The starting design was an 84-residue helical minibinder that lay across its target, a bacterial STAS domain-containing protein, making most of its contacts through helices 2, 3 and 4.

Target sequence: MEIKVYAENGRVPVTVMHVDGNIDSSTYQAFQSRAEELIEGGARYMLVDLTHTKFISSAGFRTLNVLFNKLRSLNPEANLSEEDIKKGISKGTYKSPHLKLLNLSDDVRGTFEMSGFDMFIETFKDMQTAIASF

Starting binder: NLEGLEILSEEQKEEILDFLEENEDTLSQEEFFDIYFDMIFRSGFPFDPEKRSPRQRRIIERRRQANIDYLFSPASLAEAEEQQ

Helix 2 covered the target's Phe55, Ser58, Arg62 and Met114, helix 3 ran past its Gly116 toward Phe120 and Ile89, and helix 4 rested near its Asn69. All structures and binding changes here were computed, and none was checked by measurement. Each variant was compared with its parent, the best design up to that point.

Given Leu2Pro + Leu71Val, the model expected greatly improved binding. Pro2 picked up a contact with target Phe55, while the smaller Val71 kept leucine's contacts with target Asn65, Phe68, Asn69 and Phe120. The binder's Ile40, Phe41 and Phe45 also gained packing, suggesting a snugger fit. Neither mutation could be credited alone, and both were carried forward.

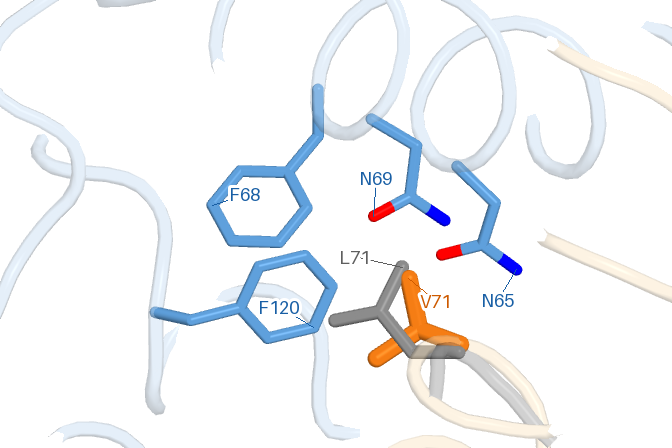
Leu71Val beside target Asn65, Phe68, Asn69 and Phe120, with the old side chain gray, the new one orange and the target blue. Only one of the repeated predictions is pictured each time, with dashes for its possible hydrogen bonds; some don't hold up in repeat predictions, and the text doesn't count them.

With Arg64Ala + Asn67Gln, predicted binding got much worse. In helix 3, Arg64 had hydrogen-bonded to the backbone of target Glu113 and formed a salt bridge with Asp118, neither of which alanine can do. Gln67 kept the hydrogen bond to target Asn65 but lost the one to the Ser115 backbone.

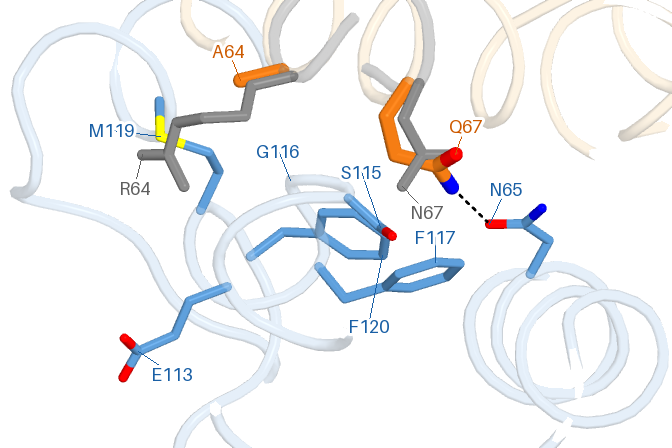
Arg64Ala + Asn67Gln near target Asn65, Glu113, Ser115 and Phe117.

The Phe37Ile + Phe47Arg variant engaged the target more strongly in the model. Ile37, in helix 2, still touched target Ser58 and Thr111, and the binder's Phe33 took over the contact with Phe61. In the following loop, Arg47 traded packing on target Asp107 and Met114 for a hydrogen bond to the Asp106 backbone, plausibly suiting that acidic edge. This became the parent.

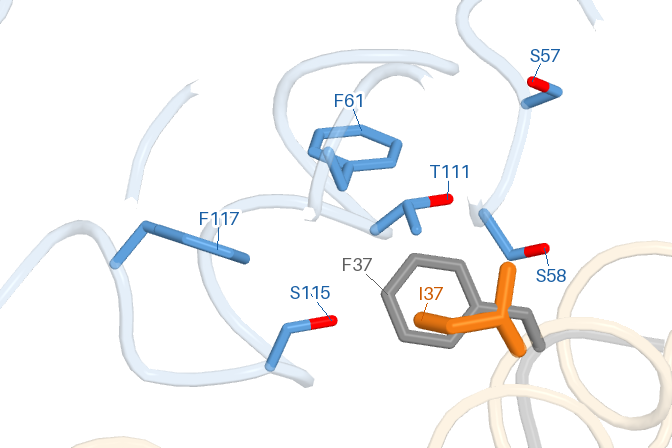
Phe37Ile beside target Ser58, Phe61, Thr111 and Ser115.

The predicted effect of Gln12Glu + Ile68Val was little change in binding. Position 12, in helix 1, made no lasting target contact. Val68 reached the same greasy patch as isoleucine, target Ile89, Met119 and Phe120, so the missing carbon apparently mattered little. The parent was kept.

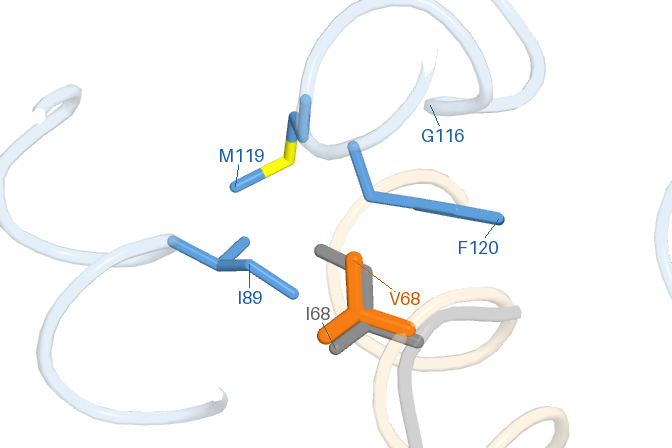
Ile68Val against target Ile89, Met119 and Phe120.

The Glu30Lys + Phe45Ile variant was predicted to bind less strongly. In helix 2, Glu30 had formed a salt bridge with target Arg62, and lysine put like charges together and scarcely made contact. Ile45 still touched target Met114, making the charge reversal the more obvious suspect.

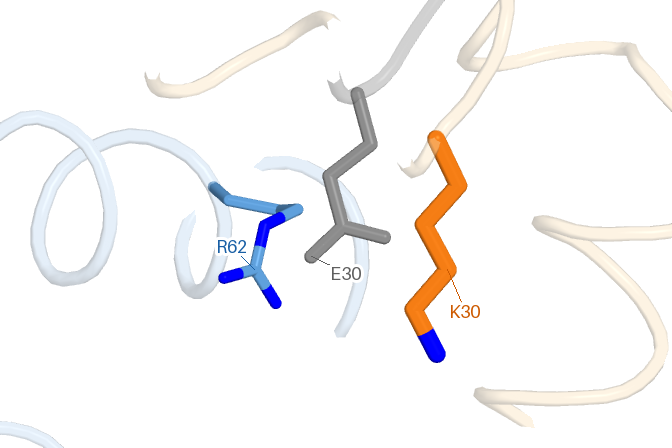
Glu30Lys beside target Arg62.

The predicted affinity of Ile7Glu + Ala66Ile came out behind the parent's. Neither position held a steady target contact before or after. The binder's Phe41 lost target Ser57 and its Ile68 lost target Ile89, but the contacts offered no direct explanation.

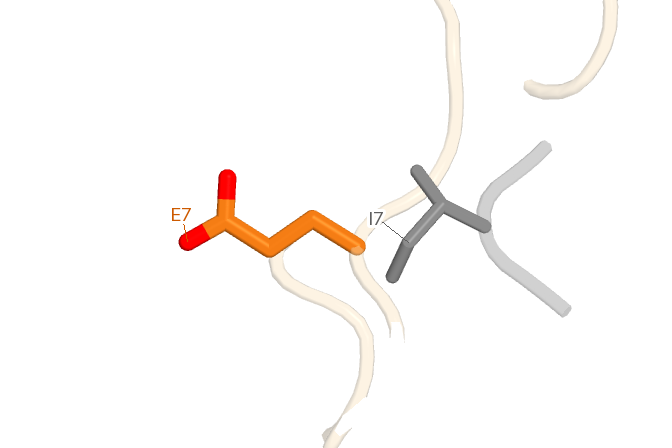
Ile7Glu, with no target residue close enough to be drawn.

Given Asp34Ile + Phe72Val, the model expected sharply diminished binding. Ile34, in helix 2, gave up aspartate's hydrogen bond to target Ser58 and salt bridge with Arg62. In helix 3, Phe72 had stretched across target Phe68, Arg72, Glu82, Ile85, Lys86 and Ile89, and the shorter valine missed Arg72 and Ile89.

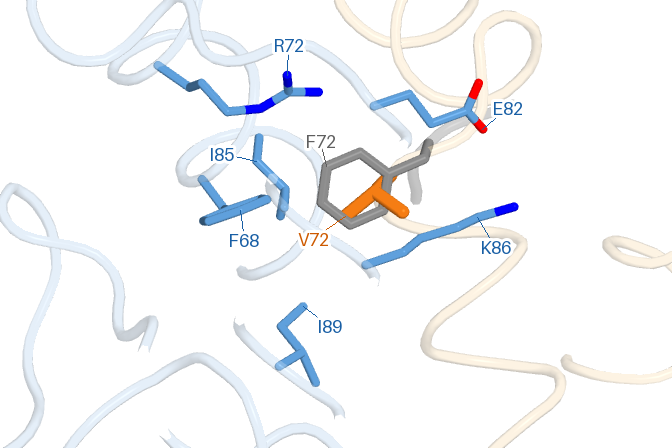
Phe72Val among target Phe68, Arg72, Ile85, Lys86 and Ile89.

With Glu30Met + Ile40Val, modelled binding got far worse. Met30 still lay against target Arg62 but had no charge to pair with it. Val40, in helix 2, kept target Met114 and lost Thr111, so electrostatics and packing may both have suffered.

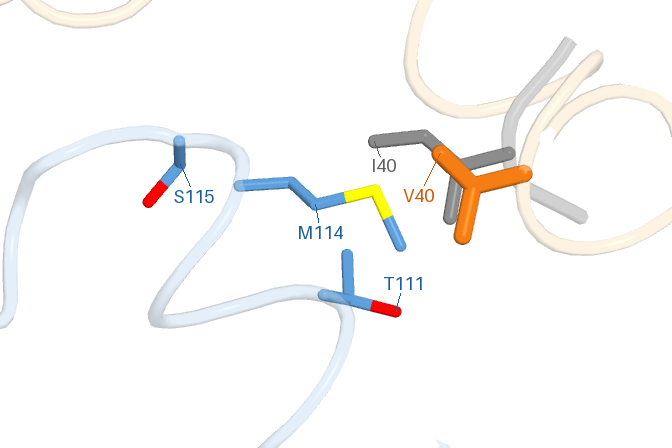
Ile40Val near target Thr111, Met114 and Ser115.

The Phe72Trp + Gln84Lys variant engaged the target less strongly in the model. Tryptophan touched the same target residues as phenylalanine, and the terminal position 84 stayed clear of the interface. The binder's Ile68 lost target Phe120, perhaps because the larger ring disturbed nearby packing.

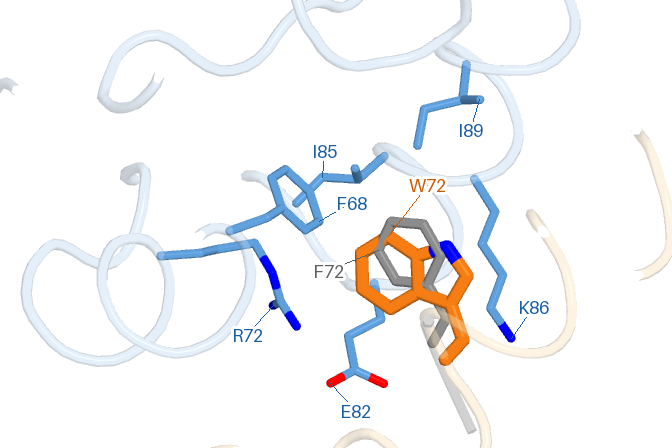
Phe72Trp among target Phe68, Arg72, Ile85, Lys86 and Ile89.

The predicted effect of Asn1Gly + Arg64Phe was much weaker binding. The first residue had no steady target contact either way. Phe64 covered much of arginine's footprint but made neither the hydrogen bond to target Glu113 nor the salt bridge with Asp118, suggesting that bulk was not enough. Both salt bridges to target Arg62 also disappeared.

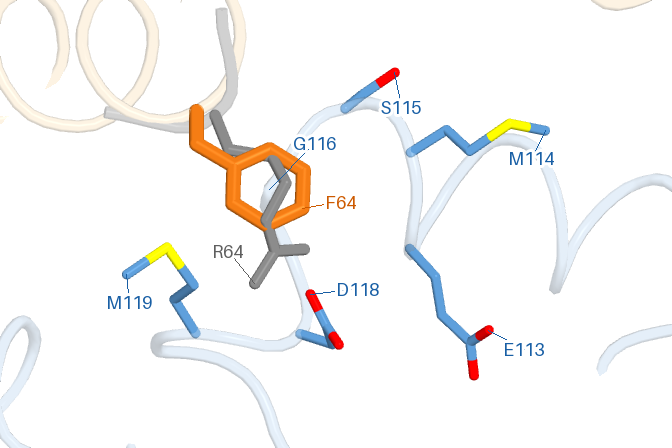
Arg64Phe near target Glu113, Met114, Asp118 and Met119.

The Phe45Met + Arg64His variant was expected to bind less strongly. Met45 preserved the loop's contact with target Met114. Histidine kept the hydrogen bond to the target's Glu113 backbone but, being shorter and mostly neutral, lost the Asp118 salt bridge and the packing on Met114 and Ser115.

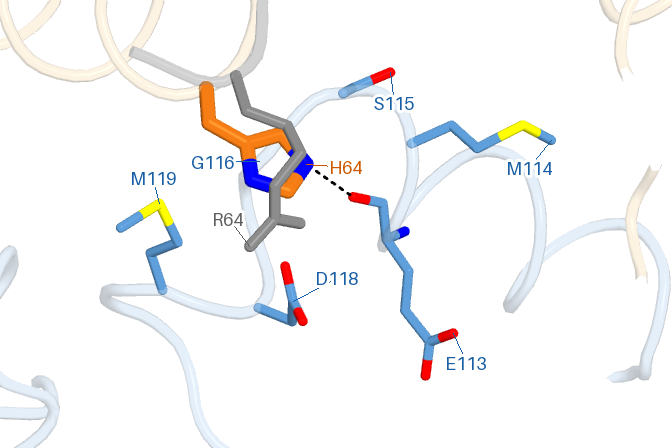
Arg64His near target Glu113, Met114, Ser115 and Asp118.

The computed affinity of Phe41Thr + Leu77Asn came out far behind. From helix 2, Phe41 had spanned target Phe55, Ser57 and Thr111, whereas threonine reached only Phe55. Asn77, in helix 4, merely grazed target Asn69, where leucine had packed. Both mutations removed nonpolar surface, a plausible cause.

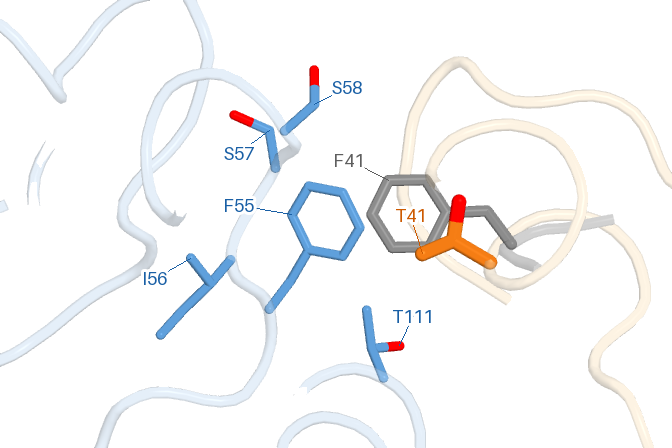
Phe41Thr near target Phe55, Ser57 and Thr111.

Given Arg52Lys + Val71Ser, the model expected greatly diminished binding. It could not place the binder reliably, so the new contacts were unknown. The loop's Arg52 had leaned on target Met114, and Val71 on target Phe68 and Phe120, aromatic neighbours that would presumably suit a small polar serine poorly.

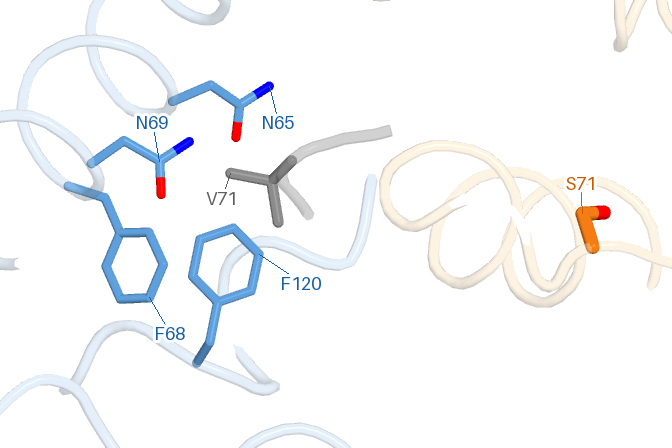
Val71Ser, laid onto the parent's pose, beside target Asn65, Phe68, Asn69 and Phe120.

With Ile40Gln + Arg64Tyr, predicted binding got much worse. The polar Gln40 lost target Thr111, as valine had. Tyr64 hydrogen-bonded to the target's Glu113 backbone but gave up Asp118, Met114 and Ser115, much like histidine.

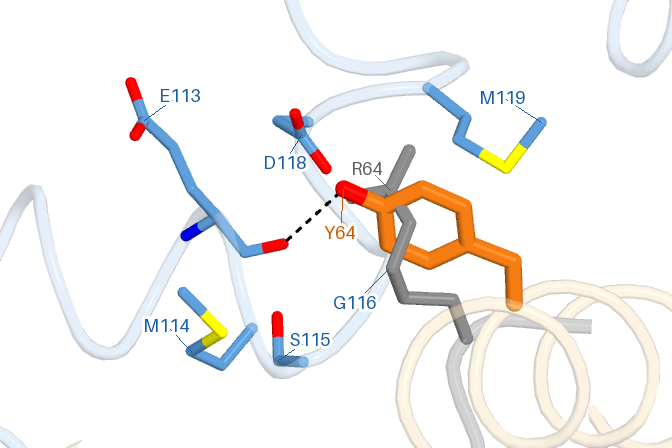
Arg64Tyr near target Glu113, Met114, Ser115 and Asp118.

The Ile60Leu + Glu79Asp variant engaged the target far less strongly in the model, conservative as it looked. Leu60, in helix 3, still touched target Met114, although the binder's Arg64 lost Met114 and Ser115. In helix 4, the shorter Asp79 left target Val66 and only brushed Arg62. These shifts did not clearly explain so large a drop.

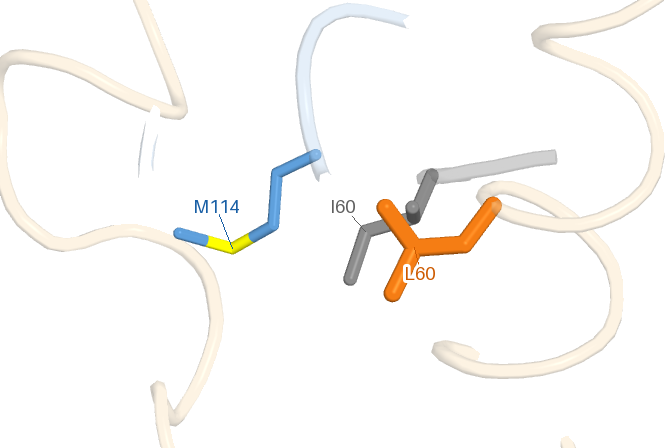
Ile60Leu against target Met114.

The predicted effect of Glu30Met + Leu77Ile was much weaker binding. Met30 again lacked the salt bridge with target Arg62. Ile77, which branches closer to the backbone than leucine, only skimmed target Asn69 and Arg72, hinting that shape mattered as well as greasiness.

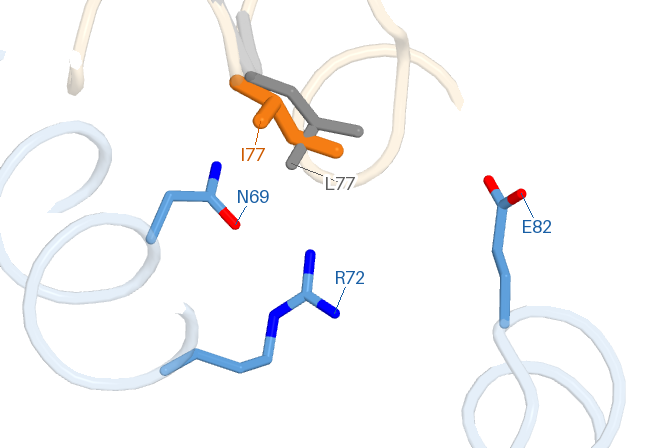
Leu77Ile near target Asn69, Arg72 and Glu82.

The Asp34Lys + Glu79Thr variant was predicted to bind about as strongly as the parent, which was retained. Lys34 lost the bonds to target Ser58 and Arg62, and Thr79 hardly reached target Val66. New packing by the binder's Tyr70 on target Arg62 and Asn65 may have compensated. Asp34 thus looked dispensable, pointing toward Phe72Val in the earlier Asp34Ile + Phe72Val result.

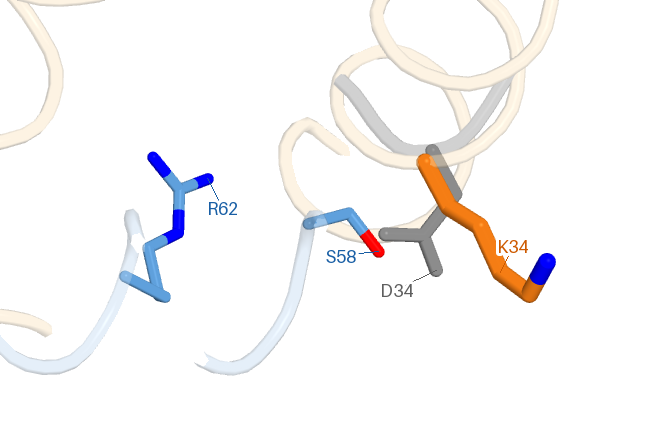
Asp34Lys near target Ser58 and Arg62.

The modelled affinity of Ile37Glu + Arg64Lys came out far behind. Glu37 put a charge into a packing position and lost target Ser58. Lys64 kept the salt bridge with target Asp118 but not the hydrogen bond to Glu113. The whole binder shifted, and its Glu30 and Phe33 left target Arg62.

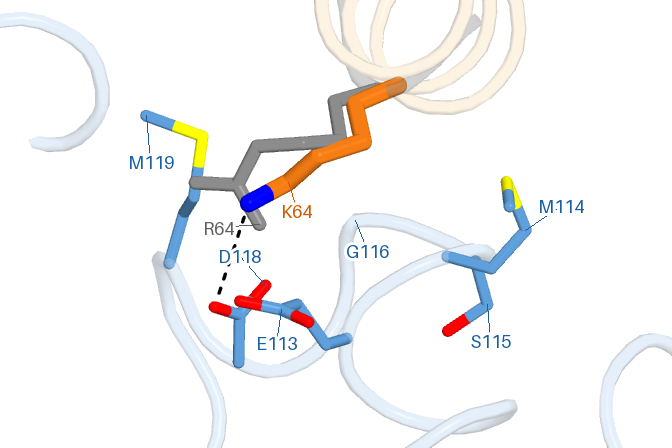
Arg64Lys near target Glu113, Met114, Asp118 and Met119.

Given Asp34Glu + Arg64Tyr, the model expected severely diminished binding. Glu34 kept the salt bridge with target Arg62 but lost the hydrogen bond to Ser58, and the binder's Glu30 let go of Arg62. Of arginine's target partners, Tyr64 retained only Met119, probably the costlier change given the tolerance seen at position 34.

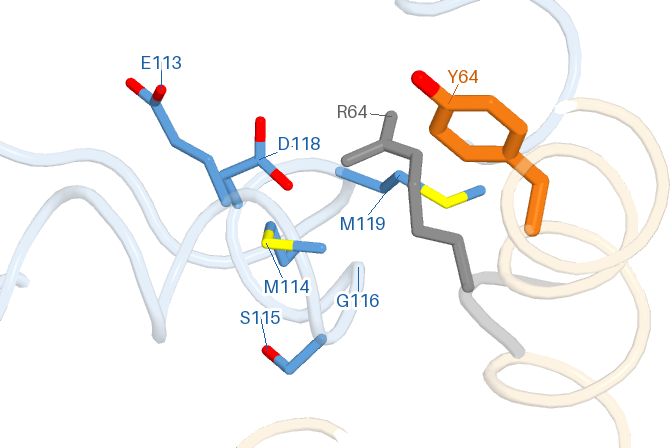
Arg64Tyr near target Glu113, Asp118 and Met119.

The best design overall carried Leu2Pro + Phe37Ile + Phe47Arg + Leu71Val. It was predicted to bind far better than the start, with a confidently modelled interface.

Final binder: NPEGLEILSEEQKEEILDFLEENEDTLSQEEFFDIYIDMIFRSGFPRDPEKRSPRQRRIIERRRQANIDYVFSPASLAEAEEQQ

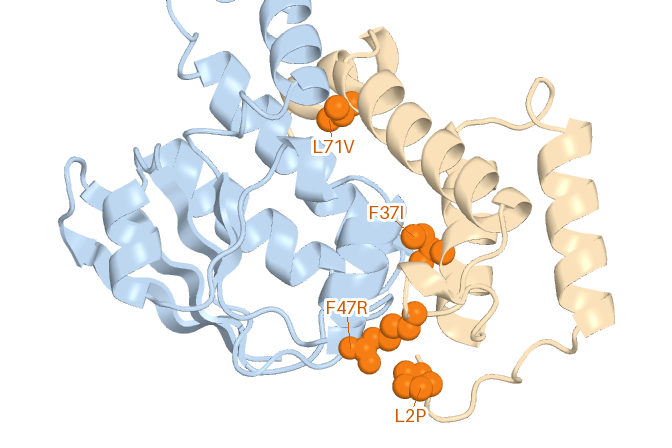
The final complex, with the target pale blue, the binder pale orange and the side chains that differ from the start as orange spheres.

Because mutations came in pairs, preferences at single positions remain inferences. The most consistent was for arginine at binder position 64, the only residue tried there that both bonded to the target's Glu113 backbone and paired with Asp118. The predictions also favored glutamate at 30, facing target Arg62, and the winning pairs brought in proline at 2 and arginine at 47, the latter beside target Asp106.

Around those polar contacts, the predictions favored well-fitted nonpolar side chains. In helix 2, that meant Ile37, Ile40 and Phe41 against target Thr111 and its surroundings, with Phe45 and Ile60 helping to enclose target Met114. Further along, it meant isoleucine or valine at 68 and valine at 71 against target Phe120, phenylalanine at 72 reaching target Ile89, and leucine at 77 on target Asn69.

Positions 12, 34 and 79 each accepted a substitution with little predicted change. The changes to avoid, by these predictions, were replacing Arg64, removing the negative charge at 30, resizing Phe72, and putting polar residues at 37, 40, 41, 71 or 77.